Q: The target is a (2Fe-2S) ferredoxin domain-containing protein from the Terrabacteria group.

Target sequence: MVVITVCVGSSCYIKGAHAVAECFQALISLHKLDARVELKGTFCLDRCKDGVAVTVNGQSLARVTPETAKEAFEKHILTEGGVK

Starting minibinder: SVFVRLILSVSEDEIEQAMHDFIESSEDPEEVQEALIAFARFLRDIVRNDPLSGSEKRQLIAKVQVLLKFAKNPEAQEKFREVFEAIESQ

Backbone model:
Amino acid sequence: MVVITVCVGSSCYIKGAHAVAECFQALISLHKLDARVELKGTFCLDRCKDGVAVTVNGQSLARVTPETAKEAFEKHILTEGGVK
Amino acid sequence: SVFVRLILSVSEDEIEQAMHDFIESSEDPEEVQEALIAFARFLRDIVRNDPLSGSEKRQLIAKVQVLLKFAKNPEAQEKFREVFEAIESQ
């Protein structure tokens, strides 16, 4: 089981957390990973310095934005996460 | 929406732990209250613009009640009342 967390704070929302979450959910569905990948929120008040705060199995990802979300998912969930 | 589902996925225990961590790391108690005000305003606006089911309303109320425990200043308390009103008015 791979767990992805996305920060649900207002500053992350302004930075595009909604769009990042939509992208991740769409990719989970596309790859039929609903039983192997969990997408959940995290409460991270004032910790979103560079892009949207995202973790994969507790490991922070650098500079996730709506524009990089697909690449981040493919690299950190499909490839490095071993769910492919 | 997916984002509302993410908000609801944060457990009450996770919220409580995150608030305690924030309080411990913050040098200024007012900083915590300002963050709560901003988050309450954000939740109010999300609720006003995103229809919730009865189950989603109950879950959100429970989580907001946890946050309210940490709202010590009157402005923060009032903003959370606005969140409850927004939920109830749907």

All structures and binding effects here are computed, not measured.

The binder's L6 lies against the target's V6, A21, L39 and K40. What happens to predicted binding with L to Y at position 6?

A: It gets much weaker, with no reliable bound arrangement. This largely nonpolar site probably has trouble accommodating a big ring with a hydroxyl. The starting design remains the reference, the best so far.

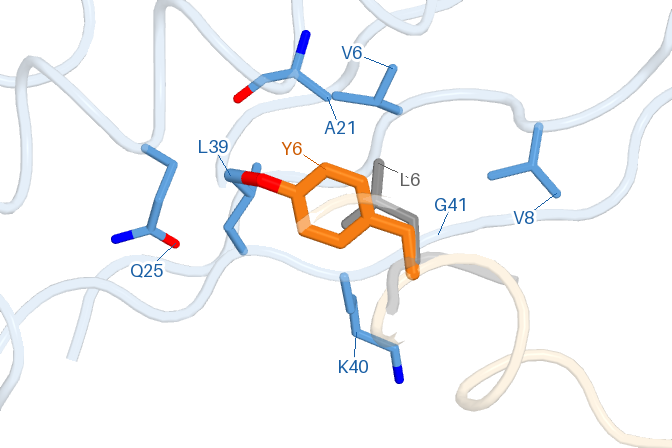
L to Y at position 6 near target V6, A21 and L39, with the old side chain gray, the new one orange and the target blue. Dashes in these pictures mark polar contacts in a single prediction; a bond that most other predictions lack is treated as absent in the text.

Q: Take L to F at position 6, E to D at 14, A to P at 35 and F to Y at 39. The binder's E14 forms a salt bridge with target K40, A35 touches target L45, and F39 meets target G9, F43 and L45. Is predicted binding gained or reduced?

A: Reduced. F6 still fits, but the shorter D14 loses the salt bridge, binder V2 leaves the target, and proline may strain the third helix. No single replacement can be blamed.

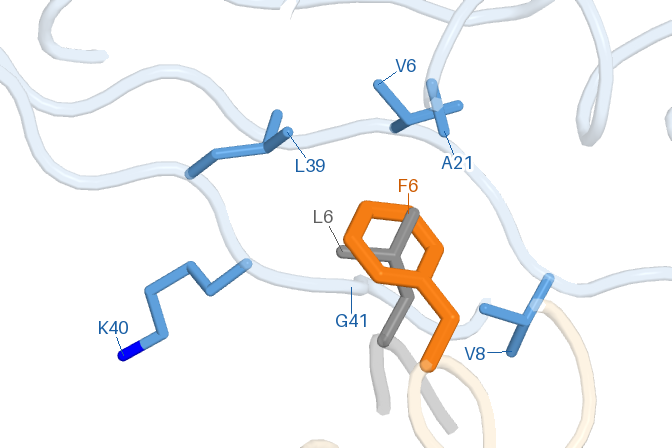
L to F at position 6 near target V6, V8 and L39.

Q: The binder's F3 covers target V8, Y13, A17 and H18. Up, down or flat: how does F to V at position 3 affect predicted binding?

A: Flat, so the reference stays. Valine keeps only target Y13 and H18, while binder L6 picks up target V8 and G41, perhaps compensating.

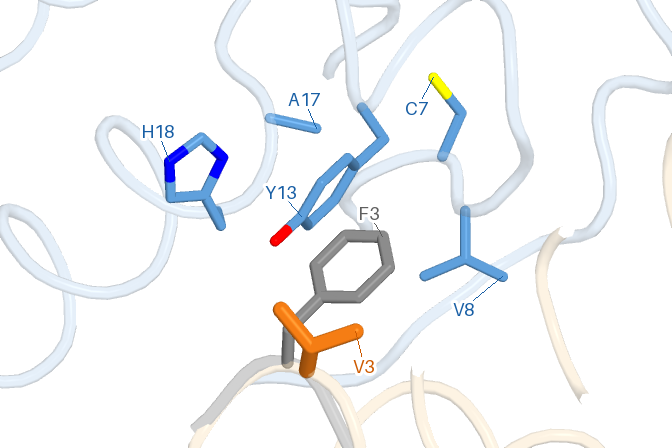
F to V at position 3 near target V8, Y13 and H18.

Q: Is L to Q at position 6, in the site lined by target V6, A21 and L39, predicted to bind worse?

A: Yes, far worse, with no dependable placement on the target. Glutamine is close to leucine in size, so the likely problem is burying a polar amide among nonpolar groups.

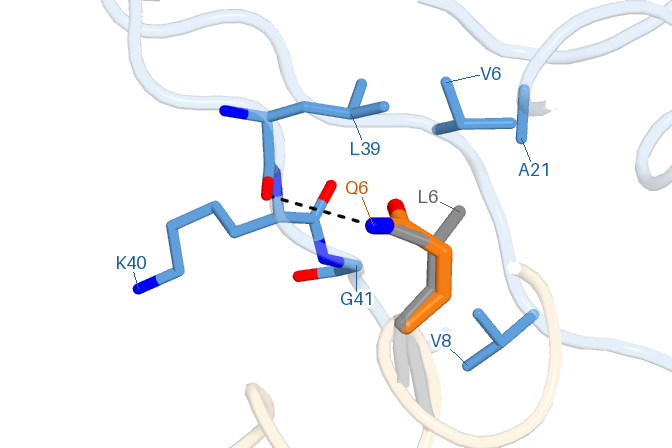
L to Q at position 6 near target V6, A21 and L39.

Q: The binder's V10 rests on target G41 and T42, and D21 grazes target R47. What happens with V to Q at position 10 and D to A at 21?

A: Predicted binding gets weaker. Q10 adds a hydrogen bond to the target's F43 backbone, but binder M19 loses touch with F43, and A21 makes no lasting contact. An extra hydrogen bond does not guarantee a gain.

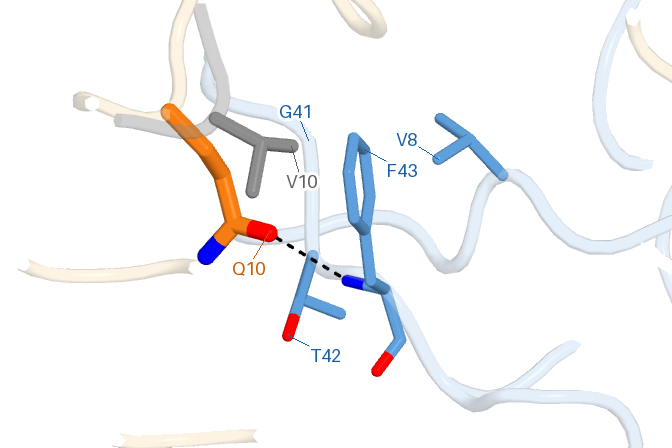
V to Q at position 10 near target G41, T42 and F43.

Q: Is predicted binding gained or reduced with F to K at position 3, replacing the ring on target V8, Y13, A17 and H18?

A: Neither; it's about unchanged. Lysine touches only target Y13, and binder L6 again picks up target V8 and G41. The ring seems dispensable despite its broad contact, but the reference stands.

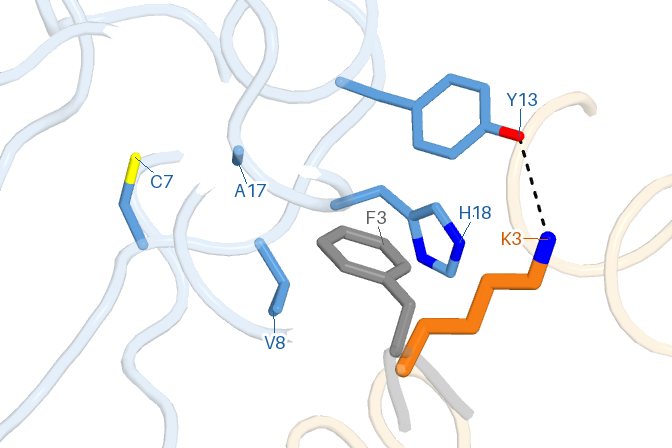
F to K at position 3 near target Y13 and H18.

Q: Beside the binder's L6 and its nonpolar site, S9 touches target K40 and hydrogen-bonds to the G41 backbone. Up, down or flat for L to A at position 6 with S to R at 9?

A: Far down, in the prediction. A6 no longer reaches target V6, A21 or L39, and R9 bonds to the target's L39 backbone instead of G41. Either the emptied site or the bulky arginine could be responsible.

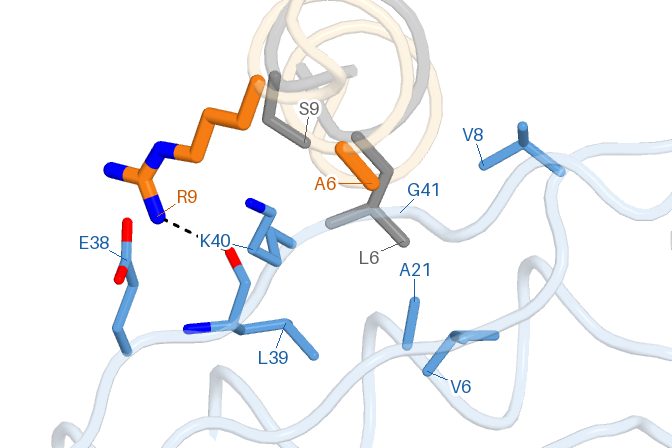
L to A at position 6 and S to R at 9 near target L39, K40 and G41.

Q: Consider V to A at position 2, F to W at 39, I to V at 46 and L to F at 67. The binder's V2 touches target A21, E22 and Q25, I46 touches Y13, and F39 and L67 meet F43. Is this candidate predicted to bind worse?

A: Yes, worse. A2 keeps only target E22, V46 loses Y13, and W39 holds F43 but gives up G9 and L45. These packing losses may add up.

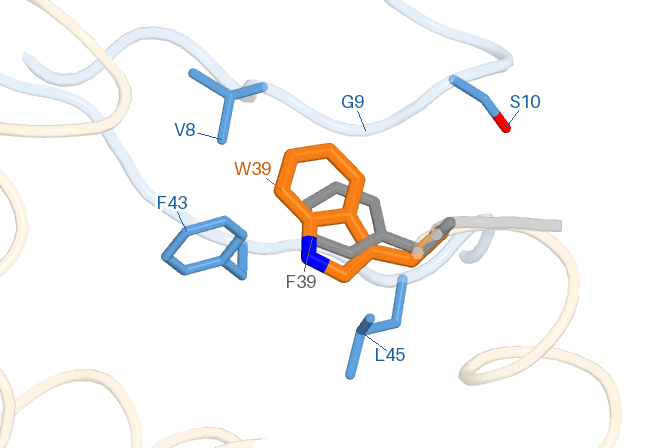
F to W at position 39 near target G9, F43 and L45.

Q: What happens with F to Y at position 3, L to E at 6, M to Q at 19 and D to W at 21? The old residues respectively cover target Y13, fill the site by target V6, touch target F43 and L45, and graze target R47.

A: Predicted binding gets much weaker, and no convincing complex emerges. A buried charge at position 6 is the natural suspect, given the glutamine result, though it isn't isolated here.

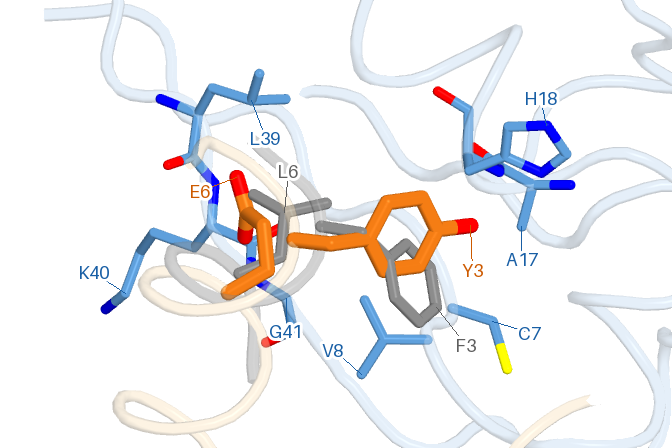
F to Y at position 3 and L to E at 6 near target V8, H18 and L39.

Q: The binder's F39 sits against target G9, F43 and L45. Is predicted binding gained or reduced with F to E at position 39?

A: Gained, and this becomes the reference. Glutamate keeps target G9 and F43 and hydrogen-bonds to both the backbone and side chain of target S10. That loop apparently offers donors that suit a carboxylate and that an aromatic ring leaves unused.

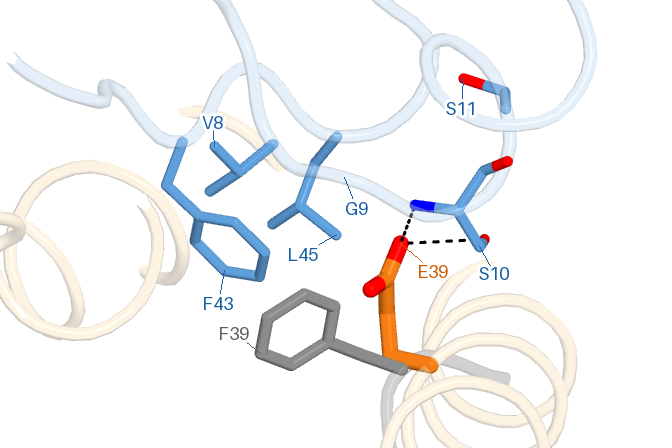
F to E at position 39 near target G9, S10 and F43.

Q: The binder's V10 touches target G41 and T42, and I15 touches target F43. Up, down or flat for V to E at position 10 with I to A at 15?

A: Sharply down, as modelled. E10 hydrogen-bonds to target T42 and the F43 backbone, but binder positions 15 and 18 both lose F43. The new polar contacts probably cannot repay the lost nonpolar cover.

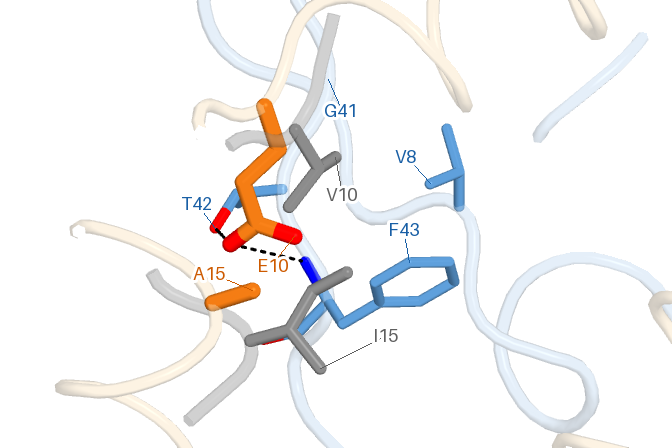
V to E at position 10 and I to A at 15 near target T42 and F43.

Q: The binder's V2 lies on target A21, E22 and Q25, while A35 now has no lasting contact. Is V to R at position 2 with A to R at 35 predicted to bind worse?

A: No, better, and both enter the reference. R35 reaches target L45 and hydrogen-bonds to S11. R2 only brushes target H18, though the backbone of binder S1 now bonds to it. R35 looks the likelier contributor, but neither is tested alone.

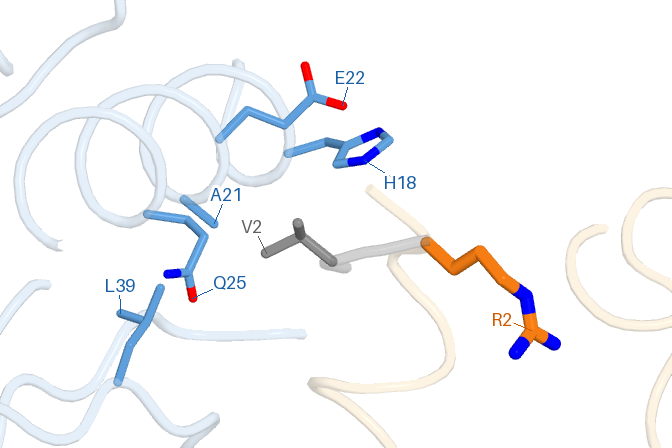
V to R at position 2 near target H18, A21 and E22.

Q: What happens with S to R at position 9 alone, where serine touches target K40 and bonds to the G41 backbone?

A: Predicted binding gets much weaker. Arginine bonds to the target's L39 backbone instead, and binder E14 loses its salt bridge to target K40. A long, positive side chain seems ill suited to this spot beside a lysine.

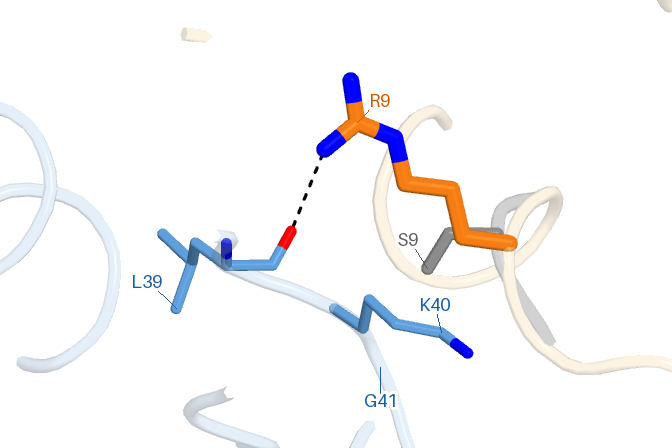
S to R at position 9 near target L39, K40 and G41.

Q: Take R to E at position 2, V to L at 10, A to I at 38 and F to V at 42. In that order, the old residues brush target H18, touch G41 and T42, graze S10, and cover G9, S10 and Y13. Is predicted binding gained or reduced?

A: Greatly reduced. E2 gains target A21 and Q25, and L10 keeps valine's partners, but V42 loses target G9 and binder S1 loses its bond to target H18. These modest shifts don't explain so large a drop.

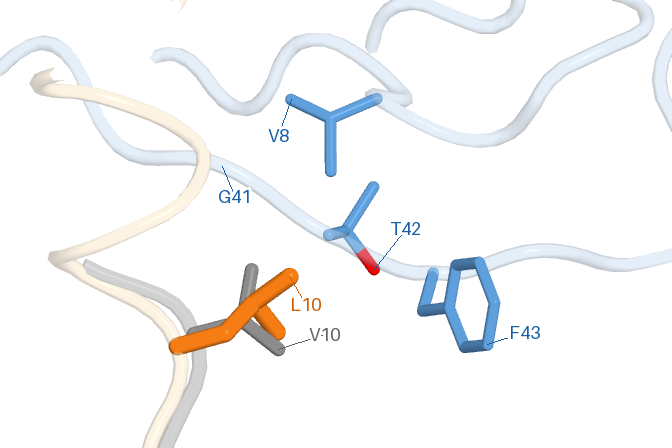
V to L at position 10 near target G41 and T42.

Q: Up, down or flat for R to T at position 2, D to R at 21, F to M at 42 and D to R at 45? The binder's R2 brushes target H18, F42 covers target G9, S10 and Y13, and neither aspartate has a lasting contact.

A: Up, by prediction, and all four join the reference. T2 sits against target A21 and Q25 and hydrogen-bonds to E22. M42 keeps target S10 and Y13, R45 adds contact with Y13, and R21 has no steady partner. Binder R5 also bonds to target Q25 and the L39 backbone, while E14 trades target K40 for T42. Better anchoring of the first helix may help, but the credit cannot be divided.

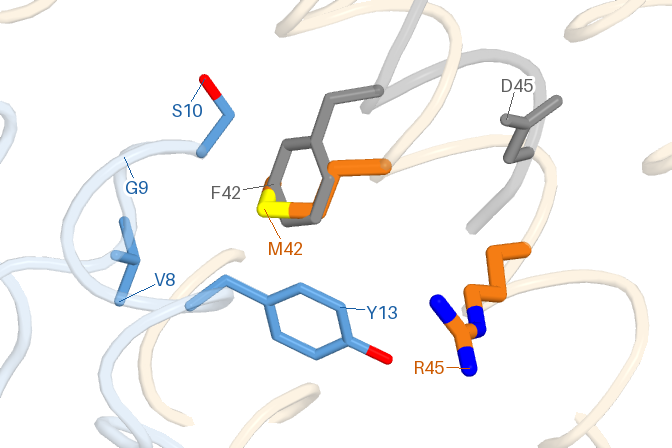
F to M at position 42 and D to R at 45 near target S10 and Y13.

Q: The binder's S55, in the fourth helix, has no lasting target contact. Is S to R at position 55 predicted to bind worse?

A: No, about equally, and it isn't kept. Arginine finds no partner either, presumably being too far away.

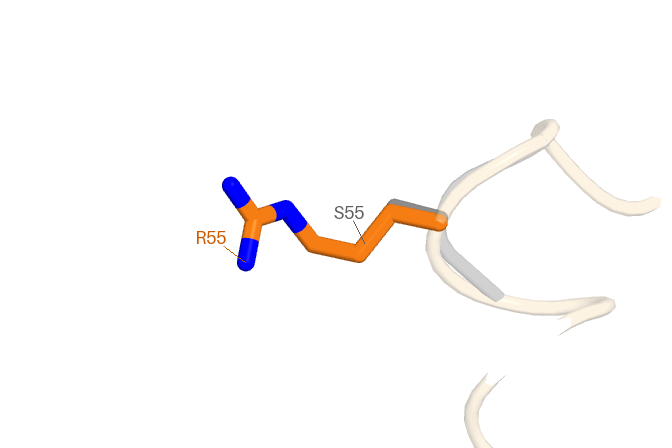
S to R at position 55, with no target residue close enough to draw.

Q: The binder's I15 touches target F43, and F22 touches target L45. What happens with I to S at position 15 and F to L at 22?

A: Predicted binding gets weaker. Both contacts persist, but smaller side chains, one of them polar, probably cover this nonpolar patch less well.

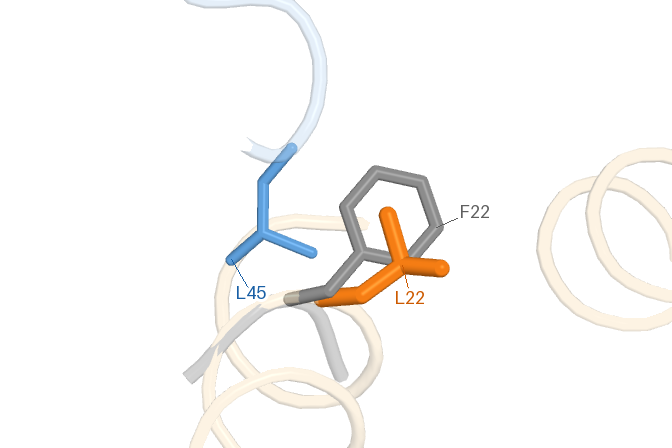
F to L at position 22 near target L45.

Q: Neither R41 nor P51 of the binder steadily touches the target. Is predicted binding gained or reduced with R to L at position 41 and P to R at 51?

A: Neither, so the reference holds. The new residues also stay out of the interface.

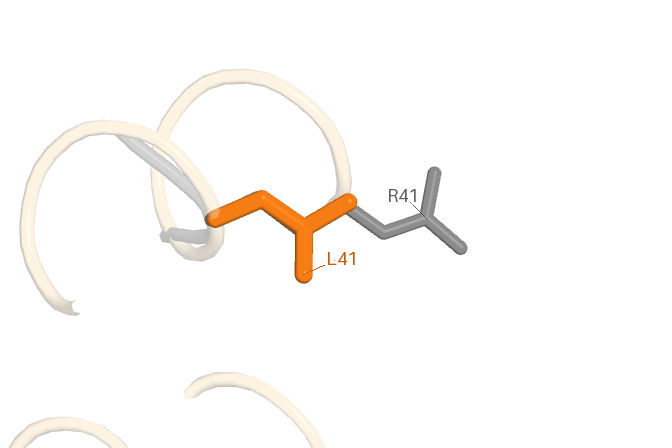
R to L at position 41, with no target residue close enough to draw.

Q: Up, down or flat for V to G at position 10, the binder loop residue on target G41 and T42?

A: Far down, in the prediction. Glycine only skims target G41, and new contacts around target D46 and R47 don't compensate. Valine probably both fills this spot and steadies the loop.

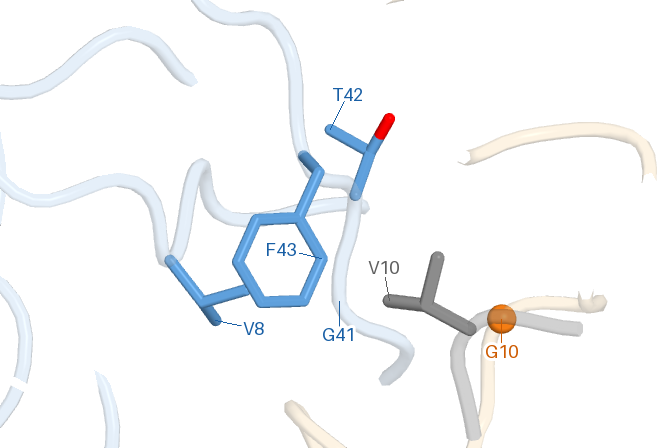
V to G at position 10 near target G41 and T42.

Q: Which candidate is best overall?

A: The one carrying T2, R21, R35, E39, M42 and R45. It is predicted to bind far better than the start, with a confidently modelled interface.

Final sequence: STFVRLILSVSEDEIEQAMHRFIESSEDPEEVQERLIAEARMLRRIVRNDPLSGSEKRQLIAKVQVLLKFAKNPEAQEKFREVFEAIESQ

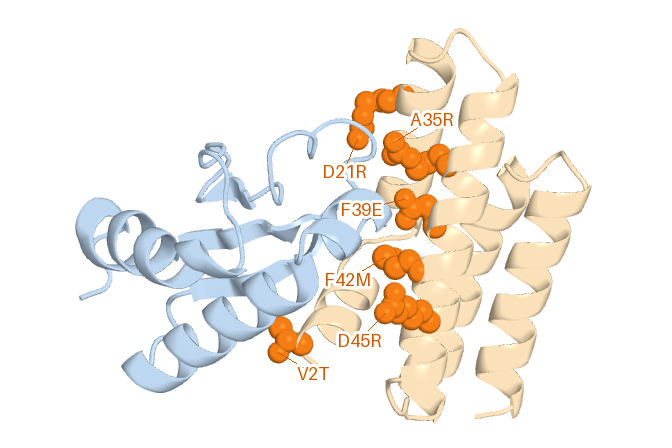
The final complex, with the target pale blue, the binder pale orange and side chains that differ from the start as orange spheres.

Q: What does this target want from a binder?

A: The predictions favor leucine at binder position 6, against target V6 and L39, a small serine at 9 bonding to the target's G41 backbone, and valine at 10 on target G41 and T42. They favor nonpolar cover for target F43 and L45, supplied by binder I15, A18, M19, F22 and L67. The clearest single gain is glutamate at 39, bonding to target S10.

T2 by target E22, R35 by target L45, and M42 and R45 on target Y13 also appear favorable, though only in combinations. Binder position 3 tolerates valine or lysine, and the replacements at 41, 51 and 55 make little difference.

The predictions argue against polar or bulky side chains at 6, arginine at 9 and glycine at 10, and more tentatively against longer residues at 10 or thinner cover over target F43 and L45.